Substitution series of a minibinder against a bacterial polyketide cyclase

Target polyketide cyclase: MKNASEYLAHLKSLIILDPQVSHWTVVREEAQGDGGLFRYRLALQDGGLLEMVERFRVVAGEVQVGMYAFHWQDANGALVRRWDNAAHHPEISTYPHHVHEGAEDHVLPHEPVSAERILALVARGA

Starting minibinder, 63 residues: RPTREEVWKEFFERAFALFDRRVARHARRKDGPHTNDELDRISAASWHALHDEYERDLREAAQ

This is the structural model for those sequences.
Amino acid sequence: MKNASEYLAHLKSLIILDPQVSHWTVVREEAQGDGGLFRYRLALQDGGLLEMVERFRVVAGEVQVGMYAFHWQDANGALVRRWDNAAHHPEISTYPHHVHEGAEDHVLPHEPVSAERILALVARGA
Amino acid sequence: RPTREEVWKEFFERAFALFDRRVARHARRKDGPHTNDELDRISAASWHALHDEYERDLREAAQ
């Protein structure tokens, strides 16, 4: 991965090829050298929605994810999961990384994630 | 009262609006584009500043 533009192109290729995505929109996309951000909104085949927000850097060929929020809701608009790293849950063993599962006040530990990992997790129904 | 989904969607719009205002304010104080380090700081600070309000609004939202 050489730069921010190459990472964004890679992610868009993953989304385009992902059979769970029925339609998607680039809400926001910015790239400047080794850094960038995006907001992609994915309509899922089951009627759900996945919104992905990520700020990132590409350093020495490796993607480093900064702030992120990945919001997944079902066809009725109810929260399935939201992964984010806002530093508001110091009691969680993976702080600042966490997931809201089923309800906003149901906060669980979670490994750091990126958009590519989230596509895999949502596909599994996890 | 707004639903949880409406609070969530409006919050991201507000967060990006704040990012844009802070970026524009800093641009008026310097020559040339922001560095990525500056953009990282502005993004993180903007997201963090709105998160407490967002969590409160979600607790108060209609189901």
């Amino acid at each position: 991965m050489k730069n921010a533009s190459e990472y964004l192109a890679h992610l868009k290729s993953l989304i385009i090829l992902d059979p769970q995505v029925s339609h998607w929109t680039v809400v926001r996309e910015e790239a400047q050298g080794d850094g960038g951000l995006f907001r992609y909104r994915l309509a899922l085949q089951d009627g759900g929605l996945l919104e992905m927000v990520e700020r990132f850097r590409v350093v020495a060929g490796e993607v480093q994810v900064g702030m992120y929020a990945f919001h997944w809701q079902d066809a009725n608009g109810a929260l399935v999961r939201r992964w984010d790293n806002a530093a508001h849950h110091p009691e969680i063993s993976t702080y600042p990384h966490h997931v809201h599962e089923g309800a906003e006040d149901h906060v669980l530990p979670h490994e750091p994630v990126s958009a590519e990992r989230i596509l895999a997790l949502v596909a599994r129904g996890a | 009262r707004p639903t949880r989904e409406e609070v969530w969607k409006e919050f991201f719009e507000r967060a990006f609006a704040l990012f844009d205002r802070r970026v524009a304010r800093h641009a008026r104080r310097k020559d040339g584009p922001h560095t990525n380090d500056e953009l990282d700081r502005i993004s993180a600070a903007s997201w963090h500043a709105l998160h407490d309000e967002y969590e409160r609004d979600l607790r108060e939202a209609a189901q």

The site lies on the target's β-strands and adjoining loops. Its hydrophobic patch (Leu37, Val53, Met67, Ala69) is accompanied by many arginines (Arg28, Arg39, Arg41, Arg55, Arg57, Arg82) and a loop bearing Ala86, Ala87 and His88. The binder meets this surface with two helices. All structures and binding effects described here are computed, not measured.

Each step is made on, and compared with, the best design so far, termed the incumbent. Below, residues belong to the binder unless marked as the target's.

Step 1. Trp8Tyr replaces a helix 1 tryptophan that rests against target Glu51, His71 and Arg82. Put simply, the binder is predicted to hold the target about as before, and the incumbent stays. Tyr8 touches target His71 and Glu104, while Phe12 gains contact with target Glu51 and His71, perhaps making up for the smaller ring.

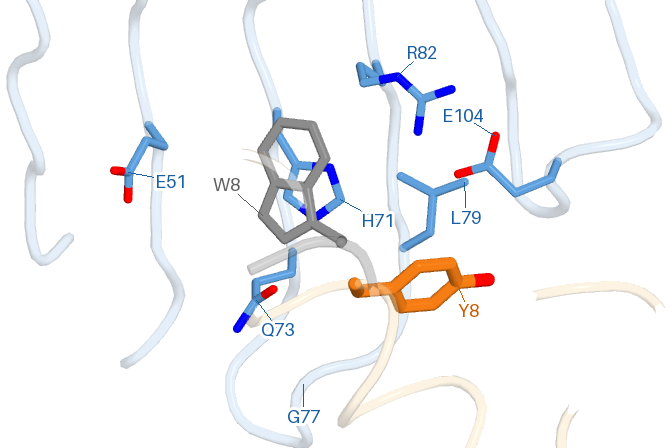
Trp8Tyr near target Glu51, His71, Arg82 and Glu104, with the old side chain gray, the new one orange and target residues blue. Throughout, dashed lines are the polar contacts of just the one model drawn; the text follows the consensus of the predictions, so the two can differ.

Step 2. Phe19Val shrinks a helix 1 residue that has no consistent contact with the target. The predicted effect on binding is negative, and the substitution is dropped. The variant cannot be placed reliably on the target. Direct contacts do not explain the loss, although β-branched valine may destabilize the helix.

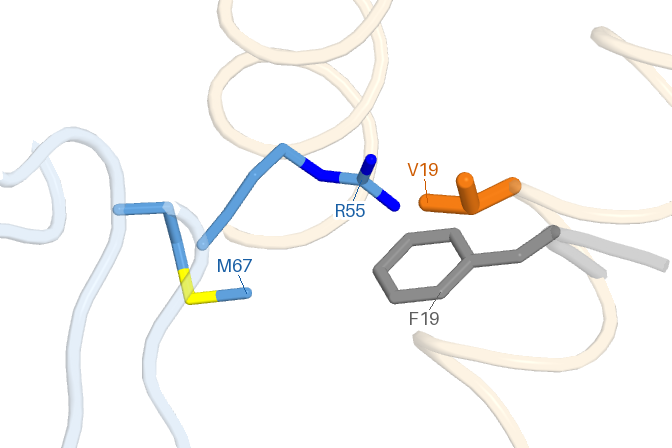
Phe19Val, shown with target Arg55 and Met67.

Step 3. Asp20Glu+Asp52Phe alters both helices: Asp20 forms a salt bridge with target Arg28, and Asp52 lies against target His88 and hydrogen-bonds to it. The computed binding outlook is likely negative, so neither is kept. No dependable model of the complex emerges. Disturbing either polar contact could be responsible, and this step cannot separate them.

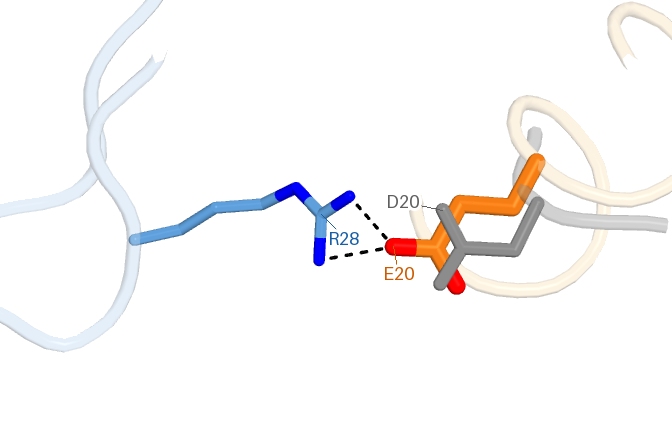
The Asp20Glu substitution beside target Arg28.

Step 4. Asp40Tyr+Ser43Thr changes helix 2, where Asp40 forms salt bridges with target Arg55 and Arg57, and Ser43 grazes target Arg55 and Met67. For binding to the target, the pair is predicted to be detrimental and is set aside. The binding mode becomes uncertain. Loss of the charge facing the arginines is a plausible cause, though the threonine may contribute.

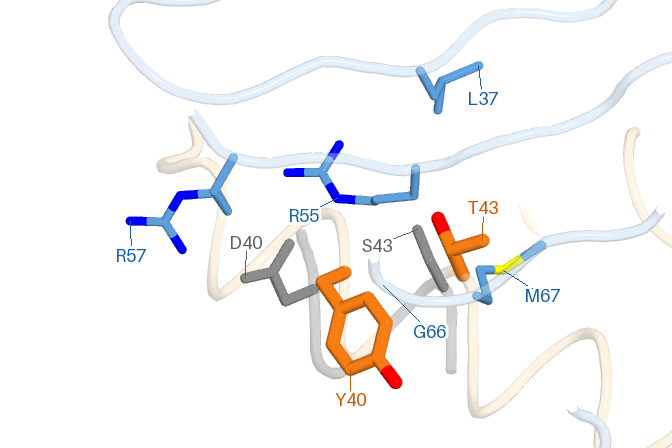
Asp40Tyr+Ser43Thr overlaid on the earlier design's pose, with target Leu37, Arg55, Arg57 and Met67.

Step 5. Glu5Ala truncates a helix 1 glutamate that touches and hydrogen-bonds to target Gln73. Predicted binding after the substitution remains comparable, and the incumbent stands. Ala5 makes no persistent contact, suggesting that the hydrogen bond adds little, as is common where water competes for the same groups.

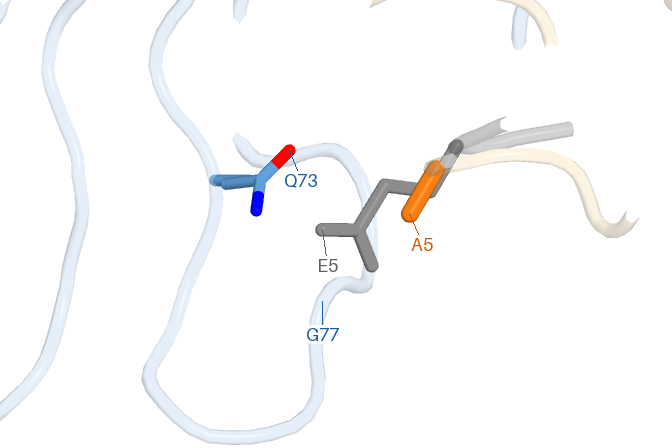
Glu5Ala, shown with target Gln73 and Gly77.

Step 6. Leu58Asn puts an amide in place of a helix 2 leucine lying against target Glu104. In short, the modelled binder sticks about as tightly as before, and Leu58 is retained. Asn58 still meets target Glu104, which Tyr54 now touches and hydrogen-bonds to, and Phe12 reaches target Glu51. Beside a charged partner, position 58 apparently need not be hydrophobic.

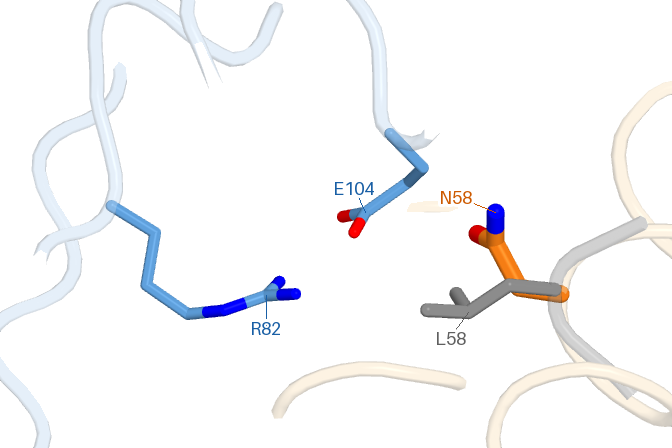
Leu58Asn near target Arg82 and Glu104.

Step 7. Tyr54Glu removes a helix 2 ring that leans on target Arg82 and hydrogen-bonds to it. The computed effect on binding is neutral, leaving the incumbent in place. Glu54 finds no lasting partner, even though its charge complements arginine. The tyrosine's contacts therefore seem dispensable in this design.

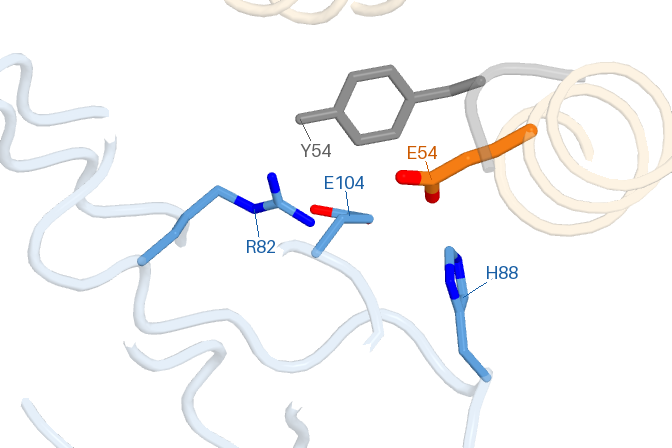
Tyr54Glu, shown with target Arg82, His88 and Glu104.

Step 8. Trp8Gln+Phe16Gln makes two helix 1 aromatics polar. Trp8 contacts target Glu51, His71 and Arg82, while Phe16 sits among target Arg28, Leu37, Arg39 and Val53. The predicted outlook for binding is likely negative, and the pair is discarded. The variant has no well-defined placement. Glutamine would probably cover target Leu37 and Val53 poorly, but neither substitution is tested alone.

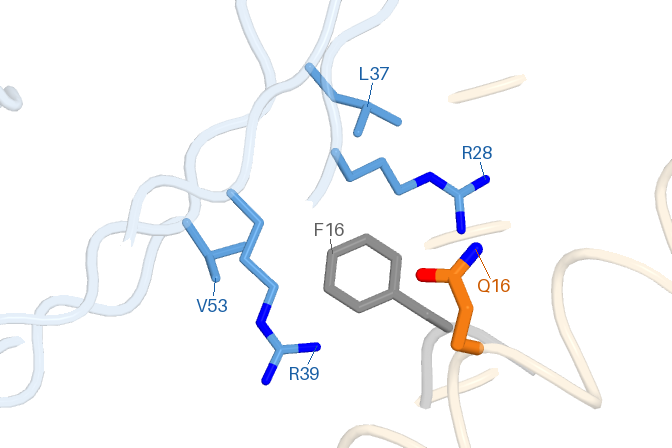
Phe16Gln overlaid on the earlier design's pose, with target Arg28, Leu37, Arg39 and Val53.

Step 9. Glu13Asp shortens the helix 1 acid that pairs with target Arg39. For binding, the substitution is expected to be neutral, and it is not carried forward. Asp13 preserves the salt bridge, and Trp47 gains contact with target Asp84. Either side-chain length evidently lets the carboxylate reach its partner.

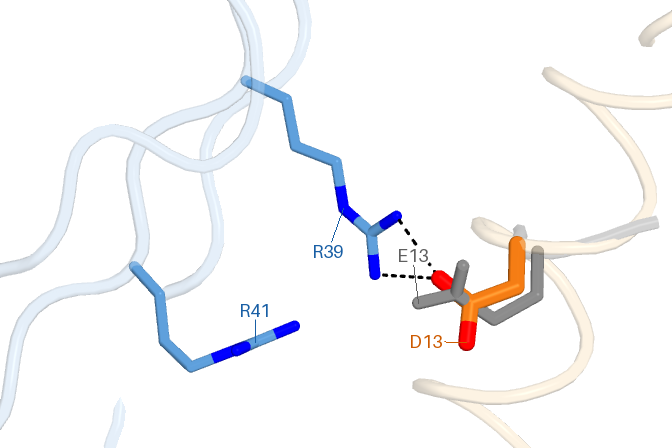
Glu13Asp near target Arg39 and Arg41.

Step 10. Glu5Pro again replaces the glutamate that hydrogen-bonds to target Gln73. Modelled binding stays at a similar level, and the incumbent is unchanged. Pro5 rests against target Gln73 and Gly77, Phe12 meets target Glu51, and Asp52 adds a backbone hydrogen bond with target His88. Proline is probably tolerated because it falls near the start of the helix, where its missing amide hydrogen costs little.

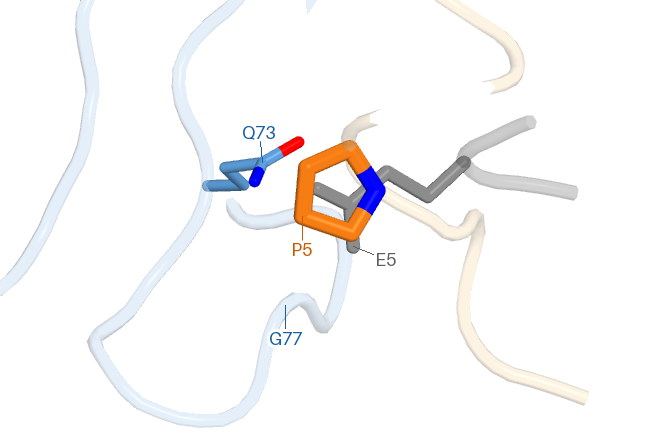
Glu5Pro, shown with target Gln73 and Gly77.

Step 11. Asp40Thr neutralizes the aspartate that bridges target Arg55 and Arg57. Put simply, the binder is predicted to stick far less tightly, and Asp40 stays. No reliable complex is obtained. This single substitution shows that the position is sensitive, most likely because threonine, like tyrosine in step 4, cannot offset the arginines' positive charge.

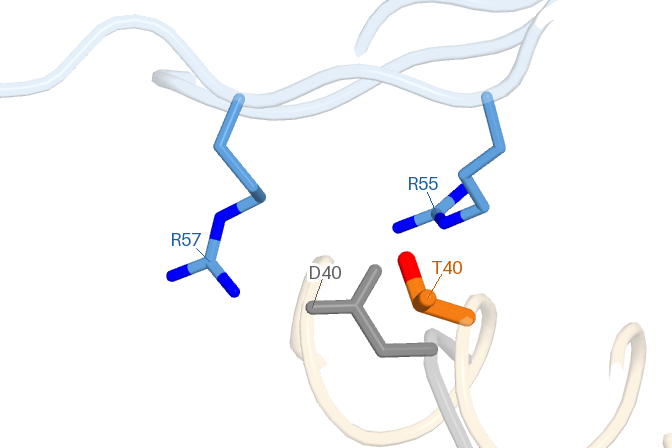
Asp40Thr overlaid on the earlier design's pose, with target Arg55 and Arg57.

Step 12. Asp20Glu, now alone, lengthens the acid paired with target Arg28. Its effect on predicted binding is negative, and it is rejected. The new contacts cannot be assigned with confidence. Because the charge is conserved, side-chain reach or geometry probably matters here. This substitution could account for the loss in step 3, leaving the effect of Asp52Phe unresolved.

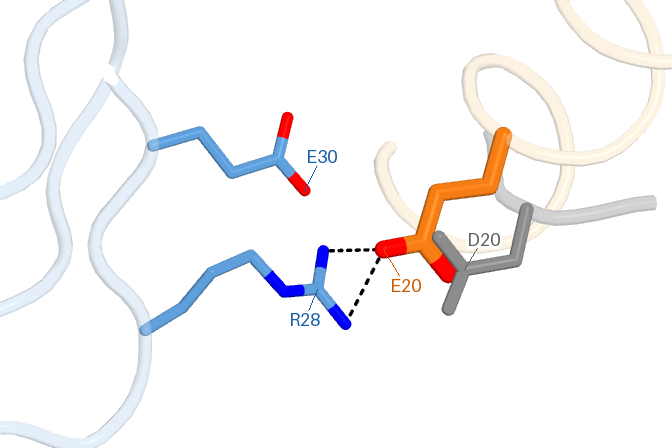
Asp20Glu near target Arg28 and Glu30.

Step 13. Leu39Asp+Trp47Leu alters helix 2, where Leu39 only brushes target Gln32 and Arg55, and Trp47 covers target Met67, Ala69 and Ala86. The computed binding outlook is strongly negative, and the incumbent stands. The variant's position on the target is unresolved. Leucine may fit the hydrophobic patch less well than a ring, or Asp39 may weaken the helix; the two effects are not separated.

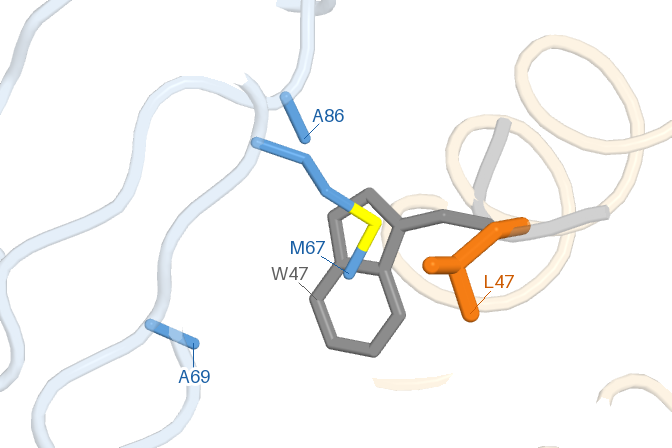
Trp47Leu overlaid on the earlier design's pose, with target Met67, Ala69 and Ala86.

Step 14. Arg4Leu+Trp47Phe replaces a helix 1 arginine in marginal contact with target Glu104, along with the tryptophan over target Met67, Ala69 and Ala86. For binding to the target, the pair is predicted to be highly beneficial, and the variant becomes the incumbent. Leu4 settles against target His71 and Leu79, and Phe47 against target Val53 and Met67. Glu5 also reaches target Leu49, Phe12 meets target Glu51, and Asn36 gains a backbone hydrogen bond with target Arg55. A better nonpolar fit is the likely reason, although neither substitution can be credited individually.

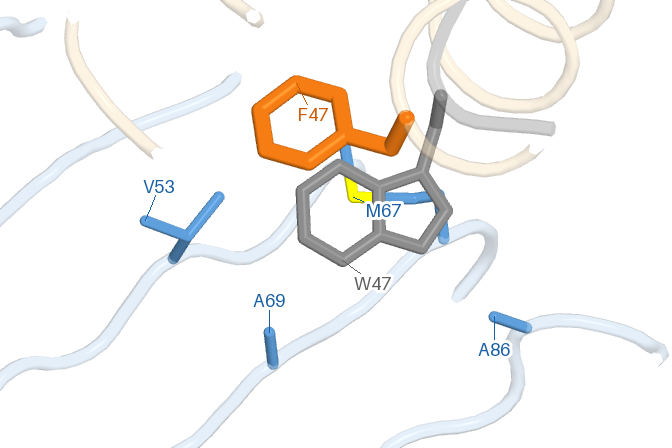
The Trp47Phe substitution with target Val53, Met67, Ala69 and Ala86.

Step 15. Phe16Val removes the ring nestled among target Arg28, Leu37, Arg39 and Val53. Predicted binding deteriorates sharply, so Phe16 is kept. The model offers no trustworthy arrangement of the complex. Valine is probably too short to span the hydrophobic residues and arginine stems, and a need for a large nonpolar group here also fits step 8.

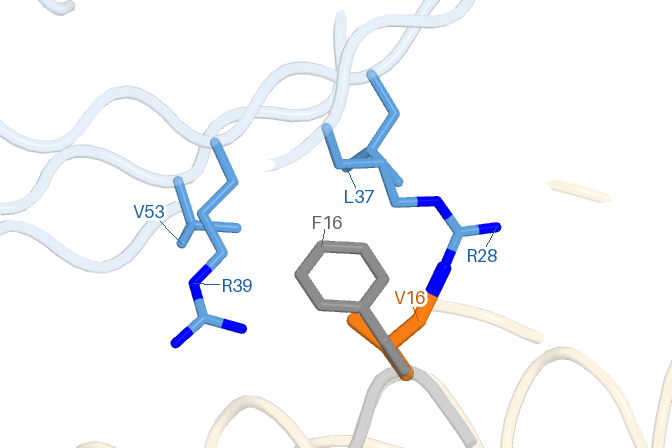
Phe16Val, shown with target Arg28, Leu37, Arg39 and Val53.

Step 16. His48Ala trims a helix 2 histidine that lies along target Ala87 and His88, hydrogen-bonding to the backbone of the former and to the latter. In plain terms, the binder is expected to stick much as before, and the incumbent stays. Ala48 keeps only a backbone hydrogen bond with target His88, so the imidazole's contacts appear to bring little net benefit.

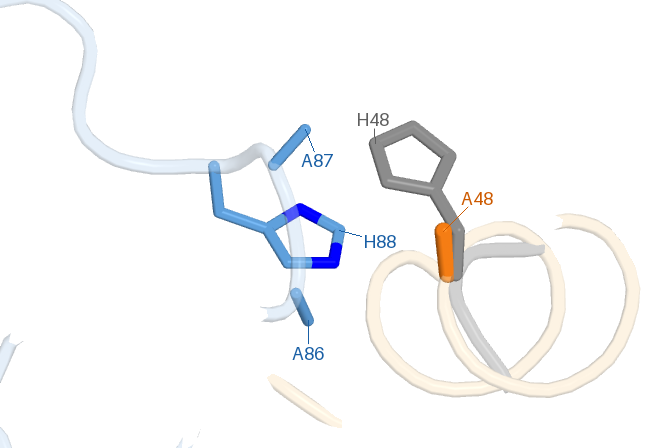
His48Ala beside target Ala86, Ala87 and His88.

Step 17. Trp8Thr puts a small residue in place of the tryptophan, which in this incumbent touches target His71 and Arg82. The predicted effect on binding is strongly positive, and the substitution is carried forward. Thr8 retains contact with target His71, while Leu4 trades that residue for target Ala78. Tyr54 now lies against target Arg82, and Glu55 forms a salt bridge with the same arginine. Removing the bulky ring may give helix 2 better access to it.

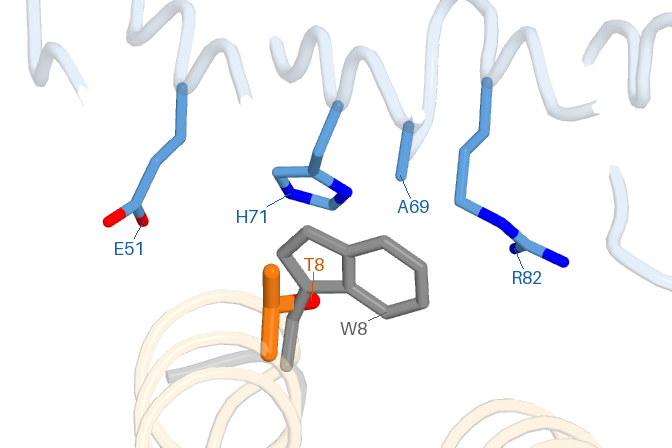
Trp8Thr near target Glu51, Ala69, His71 and Arg82.

Step 18. Ser43Phe enlarges a serine that now contacts target Met67. The modelled binding outlook is likely neutral, and Ser43 remains. Phe43 spreads across target Leu37, Val53, Arg55 and Met67. Meanwhile, packing is lost between Asp40 and target Arg57 and between His48 and target Ala87, and Glu55 no longer sits near the like charge of target Asp84. The gains and losses may cancel.

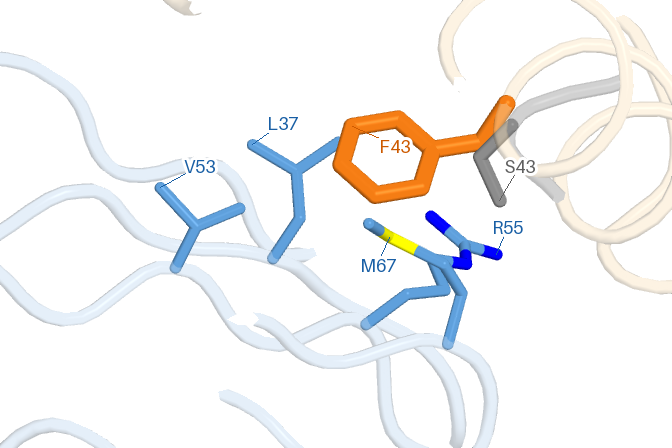
Ser43Phe, shown with target Leu37, Val53, Arg55 and Met67.

Step 19. Lys9Asp+His34Pro replaces a helix 1 lysine lying against the similarly charged target Arg41, and a loop histidine that makes a backbone hydrogen bond with target Gln32. Predicted binding improves, and the variant becomes the incumbent. Asp9 forms a salt bridge with target Arg39, albeit close to the negative target Glu51, while Pro34 only skims target Gln32. Exchanging repulsion for attraction is a plausible cause, but proline may also stiffen the loop, and neither is tested alone.

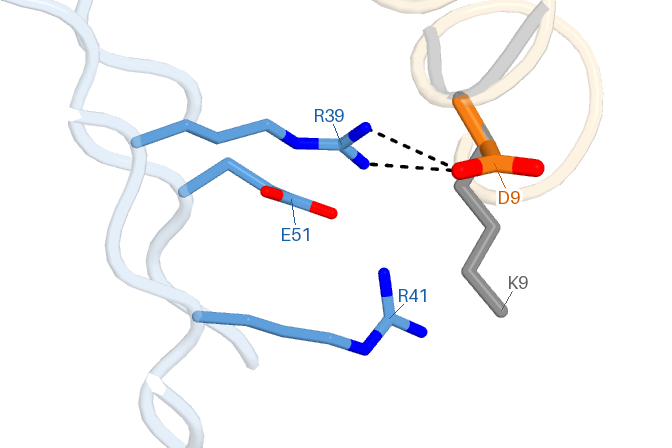
The Lys9Asp substitution with target Arg39, Arg41 and Glu51.

The best design overall carries Arg4Leu+Trp8Thr+Lys9Asp+His34Pro+Trp47Phe. Its interface is modelled with confidence, and its predicted binding is far better than that of the starting design.

Final sequence: RPTLEEVTDEFFERAFALFDRRVARHARRKDGPPTNDELDRISAASFHALHDEYERDLREAAQ

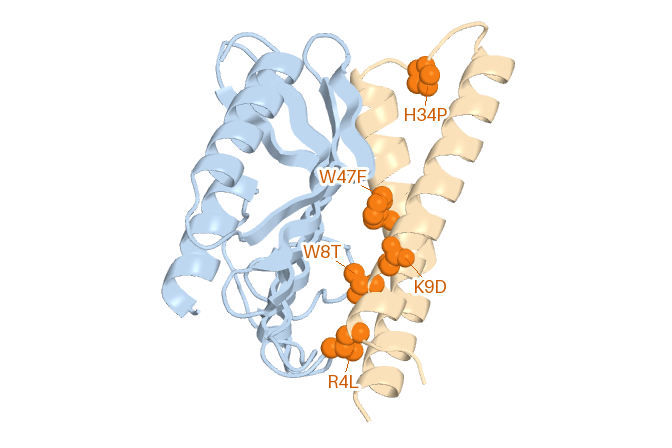
The final complex, with the target pale blue, the binder pale orange and side chains that differ from the start as orange spheres.

Against this target, the predictions favor an aromatic center flanked by acids. Phe12, Phe16 and Phe47 together cover target Leu37, Val53, Met67 and Ala69. The evidence is most direct for Phe16, since Phe47 enters as part of a pair and Phe12 is never varied. Aspartate is preferred at position 40, facing target Arg55 and Arg57, and at position 20, facing target Arg28, whereas position 13 accepts either acid. Small threonine is favored over tryptophan at position 8. Leucine at 4, aspartate at 9 and proline at 34 are supported only in combinations. Positions 5, 48, 54 and 58 tolerate the substitutions tried, and a large ring at 43 brings no net gain. The predictions argue against shrinking Phe16 or Phe19 to valine, removing the charge at 40, lengthening Asp20, or combining an acid at 39 with leucine at 47.